Student: The target is a putative glutaredoxin from Stutzerimonas stutzeri: MTFVVYGTAACANCKALVSMAKARGIEPVYHLIDSDPALYDQFRELADLNFGLGATVQLPFVVVTGKDVSSVHTGIQGGMEALKFYQSIKE

The starting antibody Fv, numbered sequentially along each chain, is: VH: EVQLLESGGGLVQPGGSLRLTCATSGFKISYNGMSWVRQAPGKGLEWVSSYGQLGSNTYYADSVKGRFTISRDNSKSTLSLHMNSLRAEDSALYFCAKASPAVPTPALFGSWGQGTLVTVSS VL: DIQMTQSPSTLSASVGDRVTITCRASQSISRLLAWYQQKPGKAPKLLIYTASKLQSGVPSRFSGSGSGTEFTLTISSLQPDDFATYYCQHLGKNTVTFGQGTKVEIK

Folding the sequences together gives this model.
């Protein structure tokens, strides 16, 4: 299972979500999309897929992947729902 | 293992109704996007409807909007397609499909049932 | 609406041939495209997602490429198991469209 957070260096909500995940014993993968063009391209493809080509989306942008499931969550409220979802799908 | 089994197909007159059911096992139905895709005899694939993961968002092809209703019963692990006002062009093999976890979209059909045949005769 | 057009509609080939199937989108879809294989009397099977990523369990002789409006599925050395109909599909948010299909049949 993975908990991936796409964010930027200035995103306070992204950092807060990463901290909340760690406090729950989750090892999040934090991708800085403002510093790595390849990570930006990954993020952009997922955003286009879920919200439409070129759509503006909120950060944090969270991808939860488990056994036979994956989901996208956006914004701090979506990130908190992603933490709840991650814990509910334990392998 | 993931299993999908469609049922409820049959012969129906134009203007009639049918309810298709997809029985699922090997995954939690609410965690995945679920879809119906149909194929008329000798023709290609045509997406019909999708039920989004986690929530209650539903999507329909323009050709079936207002006539078909997709629903999900989490406790029975079933997906249903309620078809009303059936037309000859709705005749097809109807497949149930489960979204692939490879990317988080209901539109990537990773697992498919064998299909159930609907024939709308004039 | 985004329309997906496949070419050719039918392709005759022999075992061992390199086979290329093309899919064109009516407007740019970035890399949001999948390929499926369907054998007679069977359900479709996912081969390639997001233009070029190979689905688990699919033989490495299958590959996909393209971005924007032009996409290809390539079978590097056709095997007897590969005679089938192939469909491309736009991975749309609210709507899904398939190409009309390409039948690969024995020469």
């Amino acid at each position: 299972m993975t908990f991936v957070v796409y964010g930027t260096a200035a995103c306070a909500n992204c950092k807060a979500l990463v901290s909340m995940a760690k406090a729950r014993g989750i090892e999040p993968v934090y991708h800085l999309i403002d510093s790595d063009p390849a990570l930006y391209d990954q993020f952009r493809e997922l955003a286009d897929l879920n919200f439409g080509l070129g759509a503006t989306v909120q950060l944090p942008f969270v991808v939860v992947t488990g056994k036979d499931v994956s989901s996208v969550h956006t914004g701090i409220q979506g990130g908190m729902e992603a933490l709840k979802f991650y814990q509910s799908i334990k392998e | 293992e993931v299993q999908l089994l469609e049922s409820g197909g049959g012969l129906v007159q134009p203007g009639g109704s049918l309810r298709l059911t997809c029985a699922t096992s090997g995954f939690k139905i609410s965690y995945n996007g679920m879809s119906w895709v149909r194929q008329a005899p000798g023709k290609g694939l045509e997406w019909v409807s999708s039920y989004g993961q986690l929530g209650s968002n539903t999507y329909y092809a323009d050709s079936v909007k207002g006539r078909f209703t997709i629903s999900r019963d989490n406790s029975k692990s079933t997906l249903s397609l309620h078809m009303n006002s059936l037309r000859a062009e709705d005749s097809a093999l109807y497949f149930c499909a489960k979204a692939s976890p490879a990317v988080p979209t209901p539109a990537l059909f990773g697992s498919w049932g064998q299909g159930t045949l609907v024939t709308v005769s004039s | 609406d985004i329309q997906m057009t496949q070419s050719p509609s039918t392709l005759s080939a022999s075992v061992g041939d390199r086979v290329t199937i093309t899919c064109r989108a009516s407007q740019s879809i970035s890399r949001l495209l999948a390929w499926y294989q369907q054998k007679p009397g069977k359900a479709p099977k996912l081969l390639i997602y997001t233009a070029s990523k190979l689905q688990s369990g699919v033989p490495s002789r299958f590959s996909g490429s393209g971005s924007g409006t032009e996409f290809t599925l390539t079978i590097s050395s056709l095997q007897p198991d590969d005679f089938a109909t192939y469909y491309c599909q736009h991975l749309g948010k609210n709507t899904v469209t398939f190409g009309q299909g390409t039948k690969v049949e024995i020469k």

Tutor: All structures and binding effects here are predictions, not experimental findings.

Student: Heavy-chain H:Y31 touches the target's V69, F85 and I89 and hydrogen-bonds to S88 (target residues take no prefix). H:P104 sits against L46, S70, S71 and V72, its backbone bonded to N50. H:Y31S with H:P104I: good idea or bad?

Tutor: Bad; predicted binding drops sharply, so the start remains our reference. No reliable pose emerges, and either mutation could be responsible.

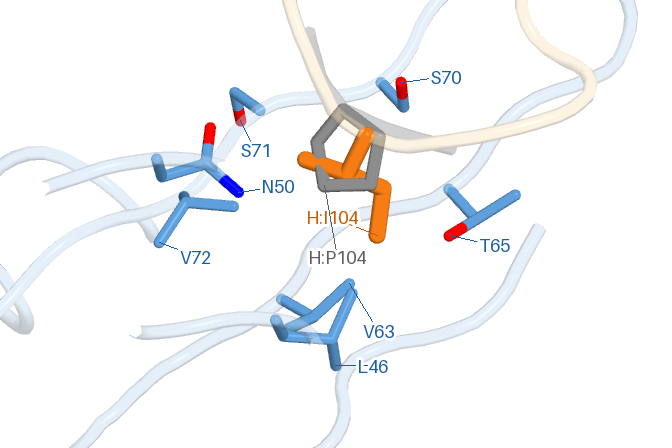
H:P104I near L46, N50 and S70–V72, with the old side chain gray, the new one orange and target residues blue. These views use one predicted model apiece and draw its polar contacts as dashes; the description keeps to bonds found in a majority of the models.

Student: H:P101 touches D68 and V69 and bonds to S70 through its backbone, while light-chain L:R31 forms a salt bridge with E45. Do H:P101F, H:P104N and L:R31Y favour binding?

Tutor: They disfavour it in the model. The binder shifts: H:F101 moves to L46 and L49, H:N104 only grazes N50 and F51, and L:Y31 meets E45 and hydrogen-bonds to D48. Losing two rigid prolines may reshape CDR-H3.

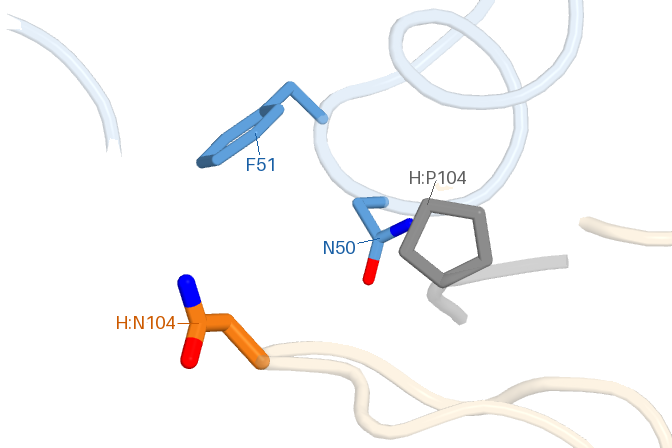
H:P104N near N50 and F51, with the old binder laid onto the new pose.

Student: L:I29 just brushes L53. How would binding shift with H:Y31F and L:I29V?

Tutor: It is expected to weaken. H:F31 keeps V69, F85 and I89 but lacks the hydroxyl for S88, perhaps giving up those bonds for nothing in return. L:V29 loses its faint contact, which may also matter.

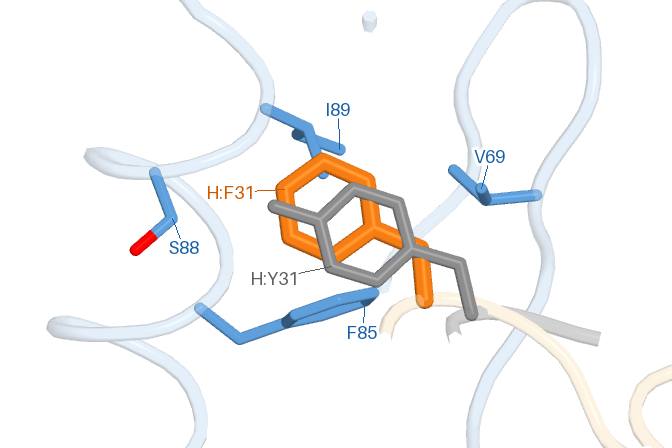
H:Y31F beside V69, F85, S88 and I89.

Student: L:S28 also grazes L53. Do H:Y31K, H:P101F and L:S28H raise, lower or preserve binding?

Tutor: They lower predicted binding greatly, leaving no trustworthy pose. A charged lysine probably suits the hydrophobic patch around F85 poorly, though its effect isn't isolated.

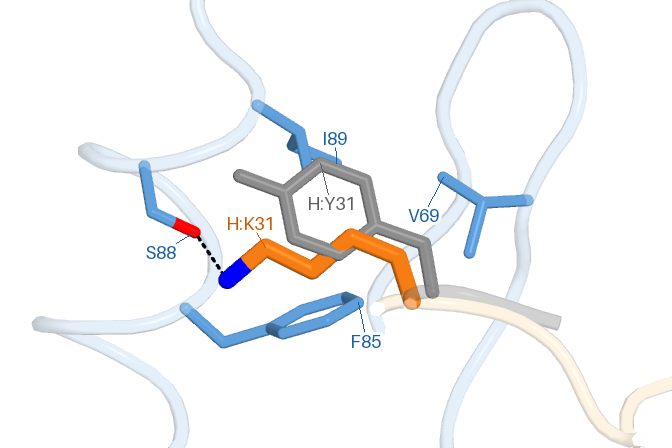
H:Y31K beside V69, F85, S88 and I89.

Student: Back to the tyrosine on F85 and the proline on V72: say whether H:Y31E with H:P104I raises binding.

Tutor: It doesn't; computed binding falls steeply. The pose is too uncertain to read, but burying a carboxylate and removing the proline ring could both be costly.

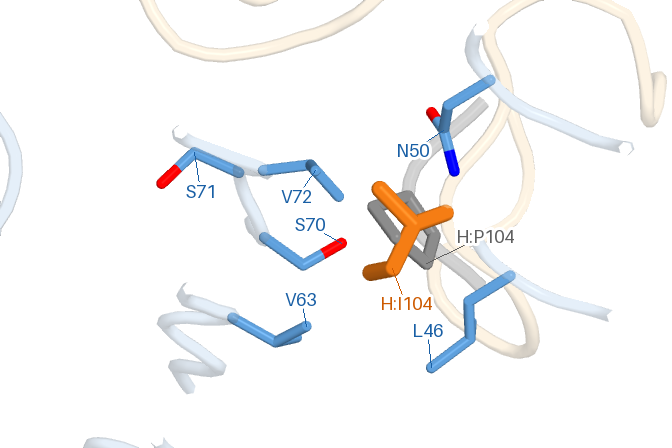
H:P104I among L46, N50, V63 and S70–V72.

Student: H:Q53 touches S71 and hydrogen-bonds to the S70 backbone. I'm curious whether H:Q53Y with H:P104Y holds the target more firmly than the reference does.

Tutor: No, far less firmly, by prediction, and with no dependable pose. Tyrosine may be too bulky at either site.

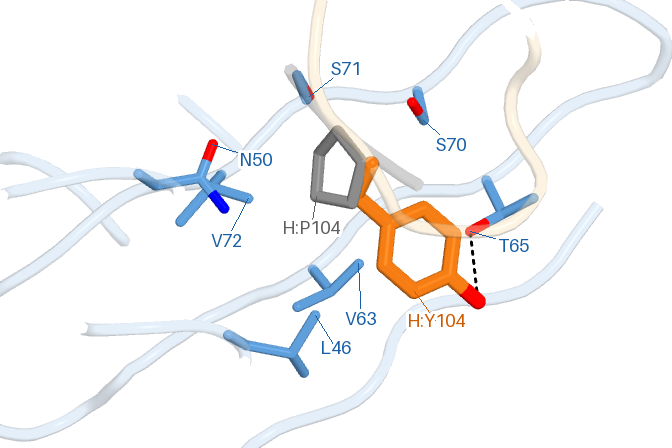
H:P104Y among L46, N50, V63 and S70–V72.

Student: L:K53 has no lasting target contact. L:K53N, with H:Y31W on the F85 patch: good idea or bad?

Tutor: Good; predicted affinity rises, and this mutant becomes the reference. H:W31 covers V69, F85 and I89 without bonding to S88. Its broader ring plausibly repays that loss as phenylalanine could not, although L:K53N may contribute.

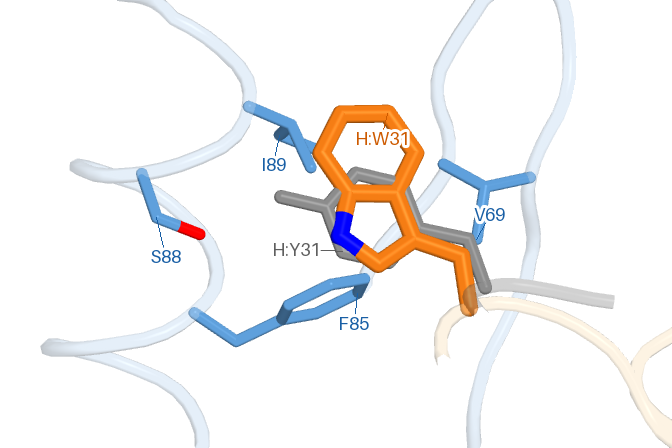
H:Y31W beside V69, F85, S88 and I89.

Student: H:L54 rests on F85, while L:S28 and L:I29 skim L53. Do H:L54D, L:S28M and L:I29F favour binding or disfavour it?

Tutor: They strongly disfavour it in the model. None of the new residues keeps steady contact. Despite a few gains elsewhere, H:Q53 loses its S70 bond and H:V103 leaves L49. Aspartate is probably a poor partner for F85.

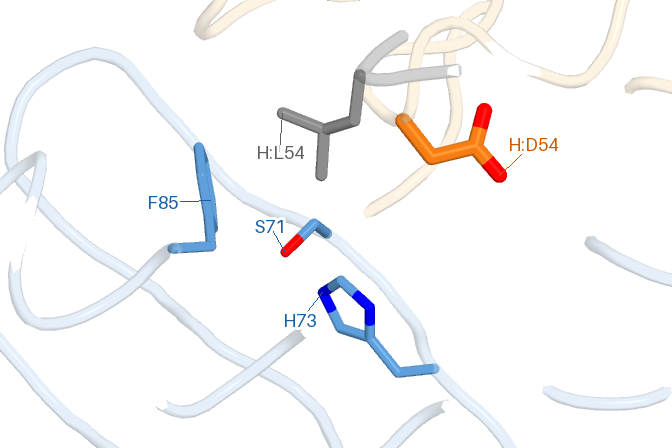
H:L54D near S71, H73 and F85.

Student: How would binding shift with H:L54F at that same spot, plus H:P106V, where the proline makes no steady contact?

Tutor: It is predicted to strengthen, so both join the reference. H:F54 reaches S71 as well as F85, H:W31 adds S88, and H:K98 bonds to the D68 backbone. The ring may fill this surface better, or H:V106 may help indirectly through the loop.

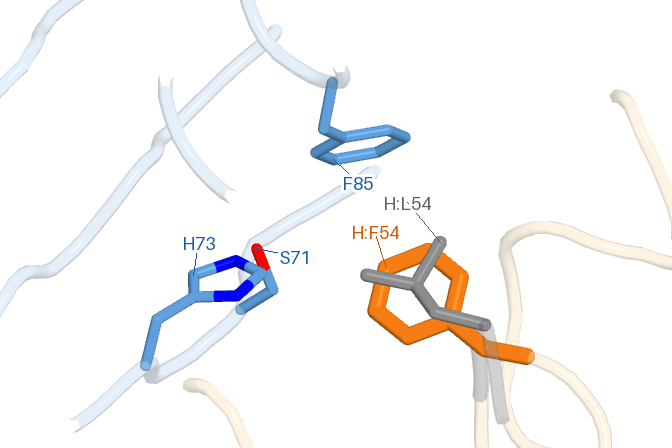
H:L54F near S71, H73 and F85.

Student: H:N32 hardly reaches D68 and V69, H:G55 has no stable contact, and L:T50 grazes E45. Do H:N32H, H:G55D and L:T50V raise, lower or preserve binding?

Tutor: They raise computed binding, and this mutant is now the reference. H:H32 settles against V69 and L:V50 against E45, while H:D55 stays unengaged. Closer packing may outweigh the hydrogen bonds lost from H:K98 to D68 and H:V103 to S70, but no single mutation can take the credit.

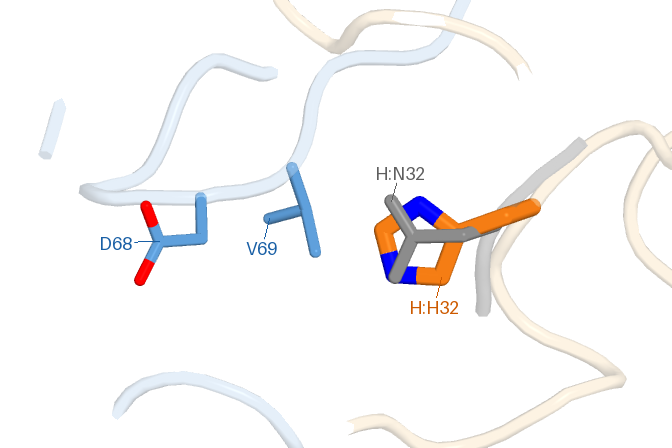
H:N32H beside D68 and V69.

Student: H:P101 still lies on D68 and V69, L:S28 near L53, and L:V50 on E45. Say whether H:P101V, L:S28D and L:V50M raise binding.

Tutor: They don't; predicted binding falls. All three positions keep their contacts, which therefore explain little. Nearby, H:W31 loses S88 and H:H32 trades V69 for a bond to the D68 backbone, suggesting a subtle change of fit.

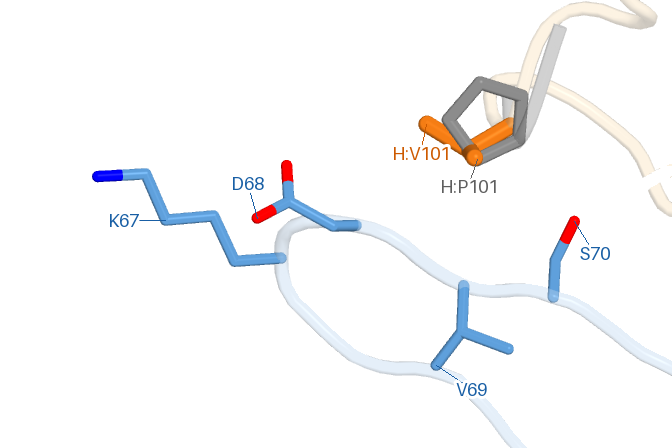
H:P101V beside K67, D68, V69 and S70.

Student: In the reference, H:W31 covers V69, F85, S88 and I89, H:F54 touches S71, H73 and F85, and L:V50 meets E45. Would reverting them, with H:W31Y, H:F54L and L:V50T, hold the target more firmly?

Tutor: No, less firmly, the model says. H:Y31 regains a bond to S88, but H:L54 touches only F85 and L:T50 merely brushes L49. Together, the broader packing seems worth more than that bond.

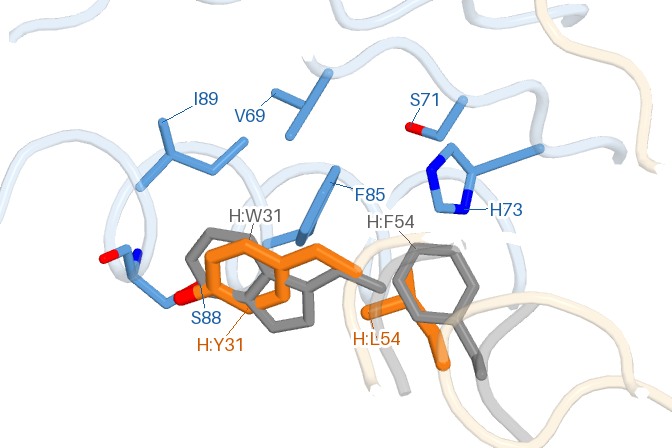
H:W31Y and H:F54L against V69, S71, H73, F85, S88 and I89.

Student: L:L91 leans on L49, L:R31 pairs with E45, and H:P104 still sits by L46 and V72. H:P104G, L:R31F and L:L91R: good idea or bad?

Tutor: Bad; predicted binding plunges, with no credible pose. A looser loop, a missing salt bridge and a charge beside L49 are all possible causes.

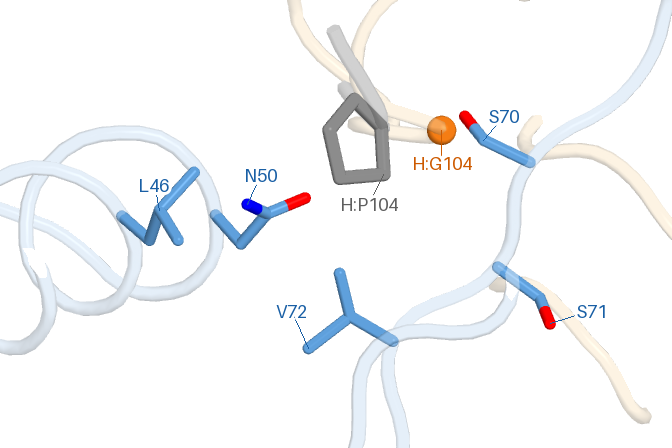
H:P104G among L46, N50 and S70–V72.

Student: H:W31 and H:H32 share V69, and L:I29 skims L53. Do H:W31I, H:H32I and L:I29T favour binding?

Tutor: They are predicted to disfavour it heavily. H:I31 keeps only F85 and I89, H:I32 turns to D68, and L:T29 still skims L53. H:Q53 and H:F54 lose S71, and H:P101 its S70 bond. The aromatic pair may help seat neighbouring loops.

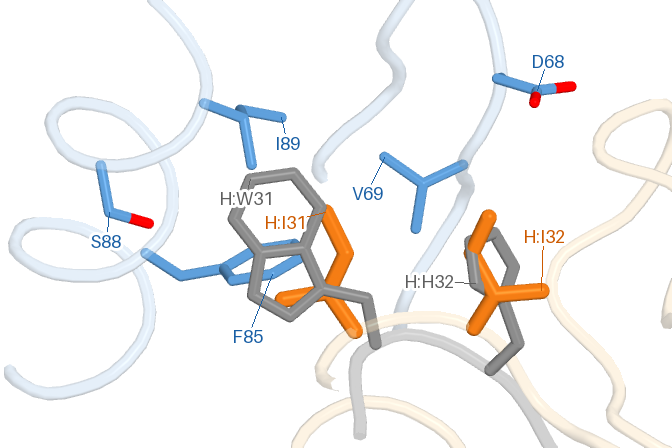
H:W31I and H:H32I near D68, V69, F85, S88 and I89.

Student: How would binding shift with H:W31L on the F85 patch and H:P104I by L46 and V72?

Tutor: It is expected to weaken greatly, and no pose is reliable. Staying hydrophobic is apparently not enough; shape probably matters at one or both sites.

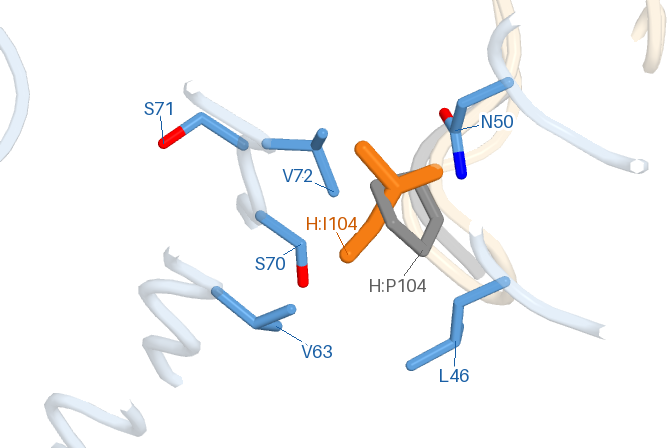
H:P104I among L46, N50, V63 and S70–V72.

Student: Which design comes out best overall?

Tutor: The reference carrying H:Y31W, H:N32H, H:L54F, H:G55D, H:P106V, L:T50V and L:K53N. It has a confidently modelled interface and far better predicted binding than the start: VH: EVQLLESGGGLVQPGGSLRLTCATSGFKISWHGMSWVRQAPGKGLEWVSSYGQFDSNTYYADSVKGRFTISRDNSKSTLSLHMNSLRAEDSALYFCAKASPAVPTVALFGSWGQGTLVTVSS VL: DIQMTQSPSTLSASVGDRVTITCRASQSISRLLAWYQQKPGKAPKLLIYVASNLQSGVPSRFSGSGSGTEFTLTISSLQPDDFATYYCQHLGKNTVTFGQGTKVEIK

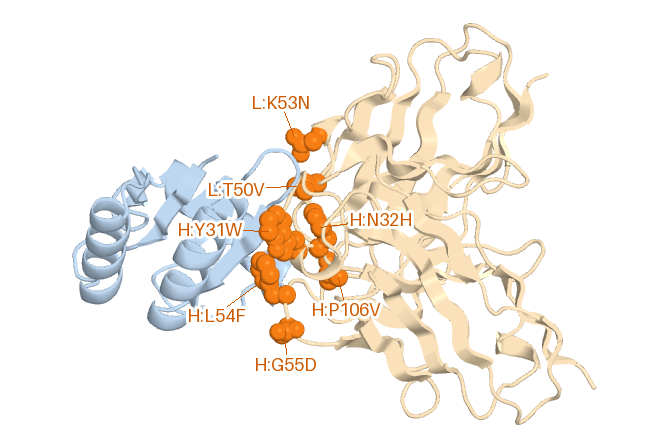
The whole final complex, with the target pale blue, the binder pale orange and side chains that differ from the start as orange spheres.

Student: So what does this target want from a binder?

Tutor: The predictions favour broad aromatic cover around V69 and F85: tryptophan at H:31, histidine at H:32 and phenylalanine at H:54. They favour keeping H:Q53 and the prolines H:P101 and H:P104 along D68–V72. On the helix, they favour H:V103, H:T105, L:L32 and L:L91 packed around L49, with L:K93 by N50, and the positive L:R31 and compact L:V50 at E45.

They argue against small, aliphatic or charged residues at H:31, aspartate at H:54, and replacing either contacting proline. Since every mutant combines mutations, each preference for a single position remains an inference.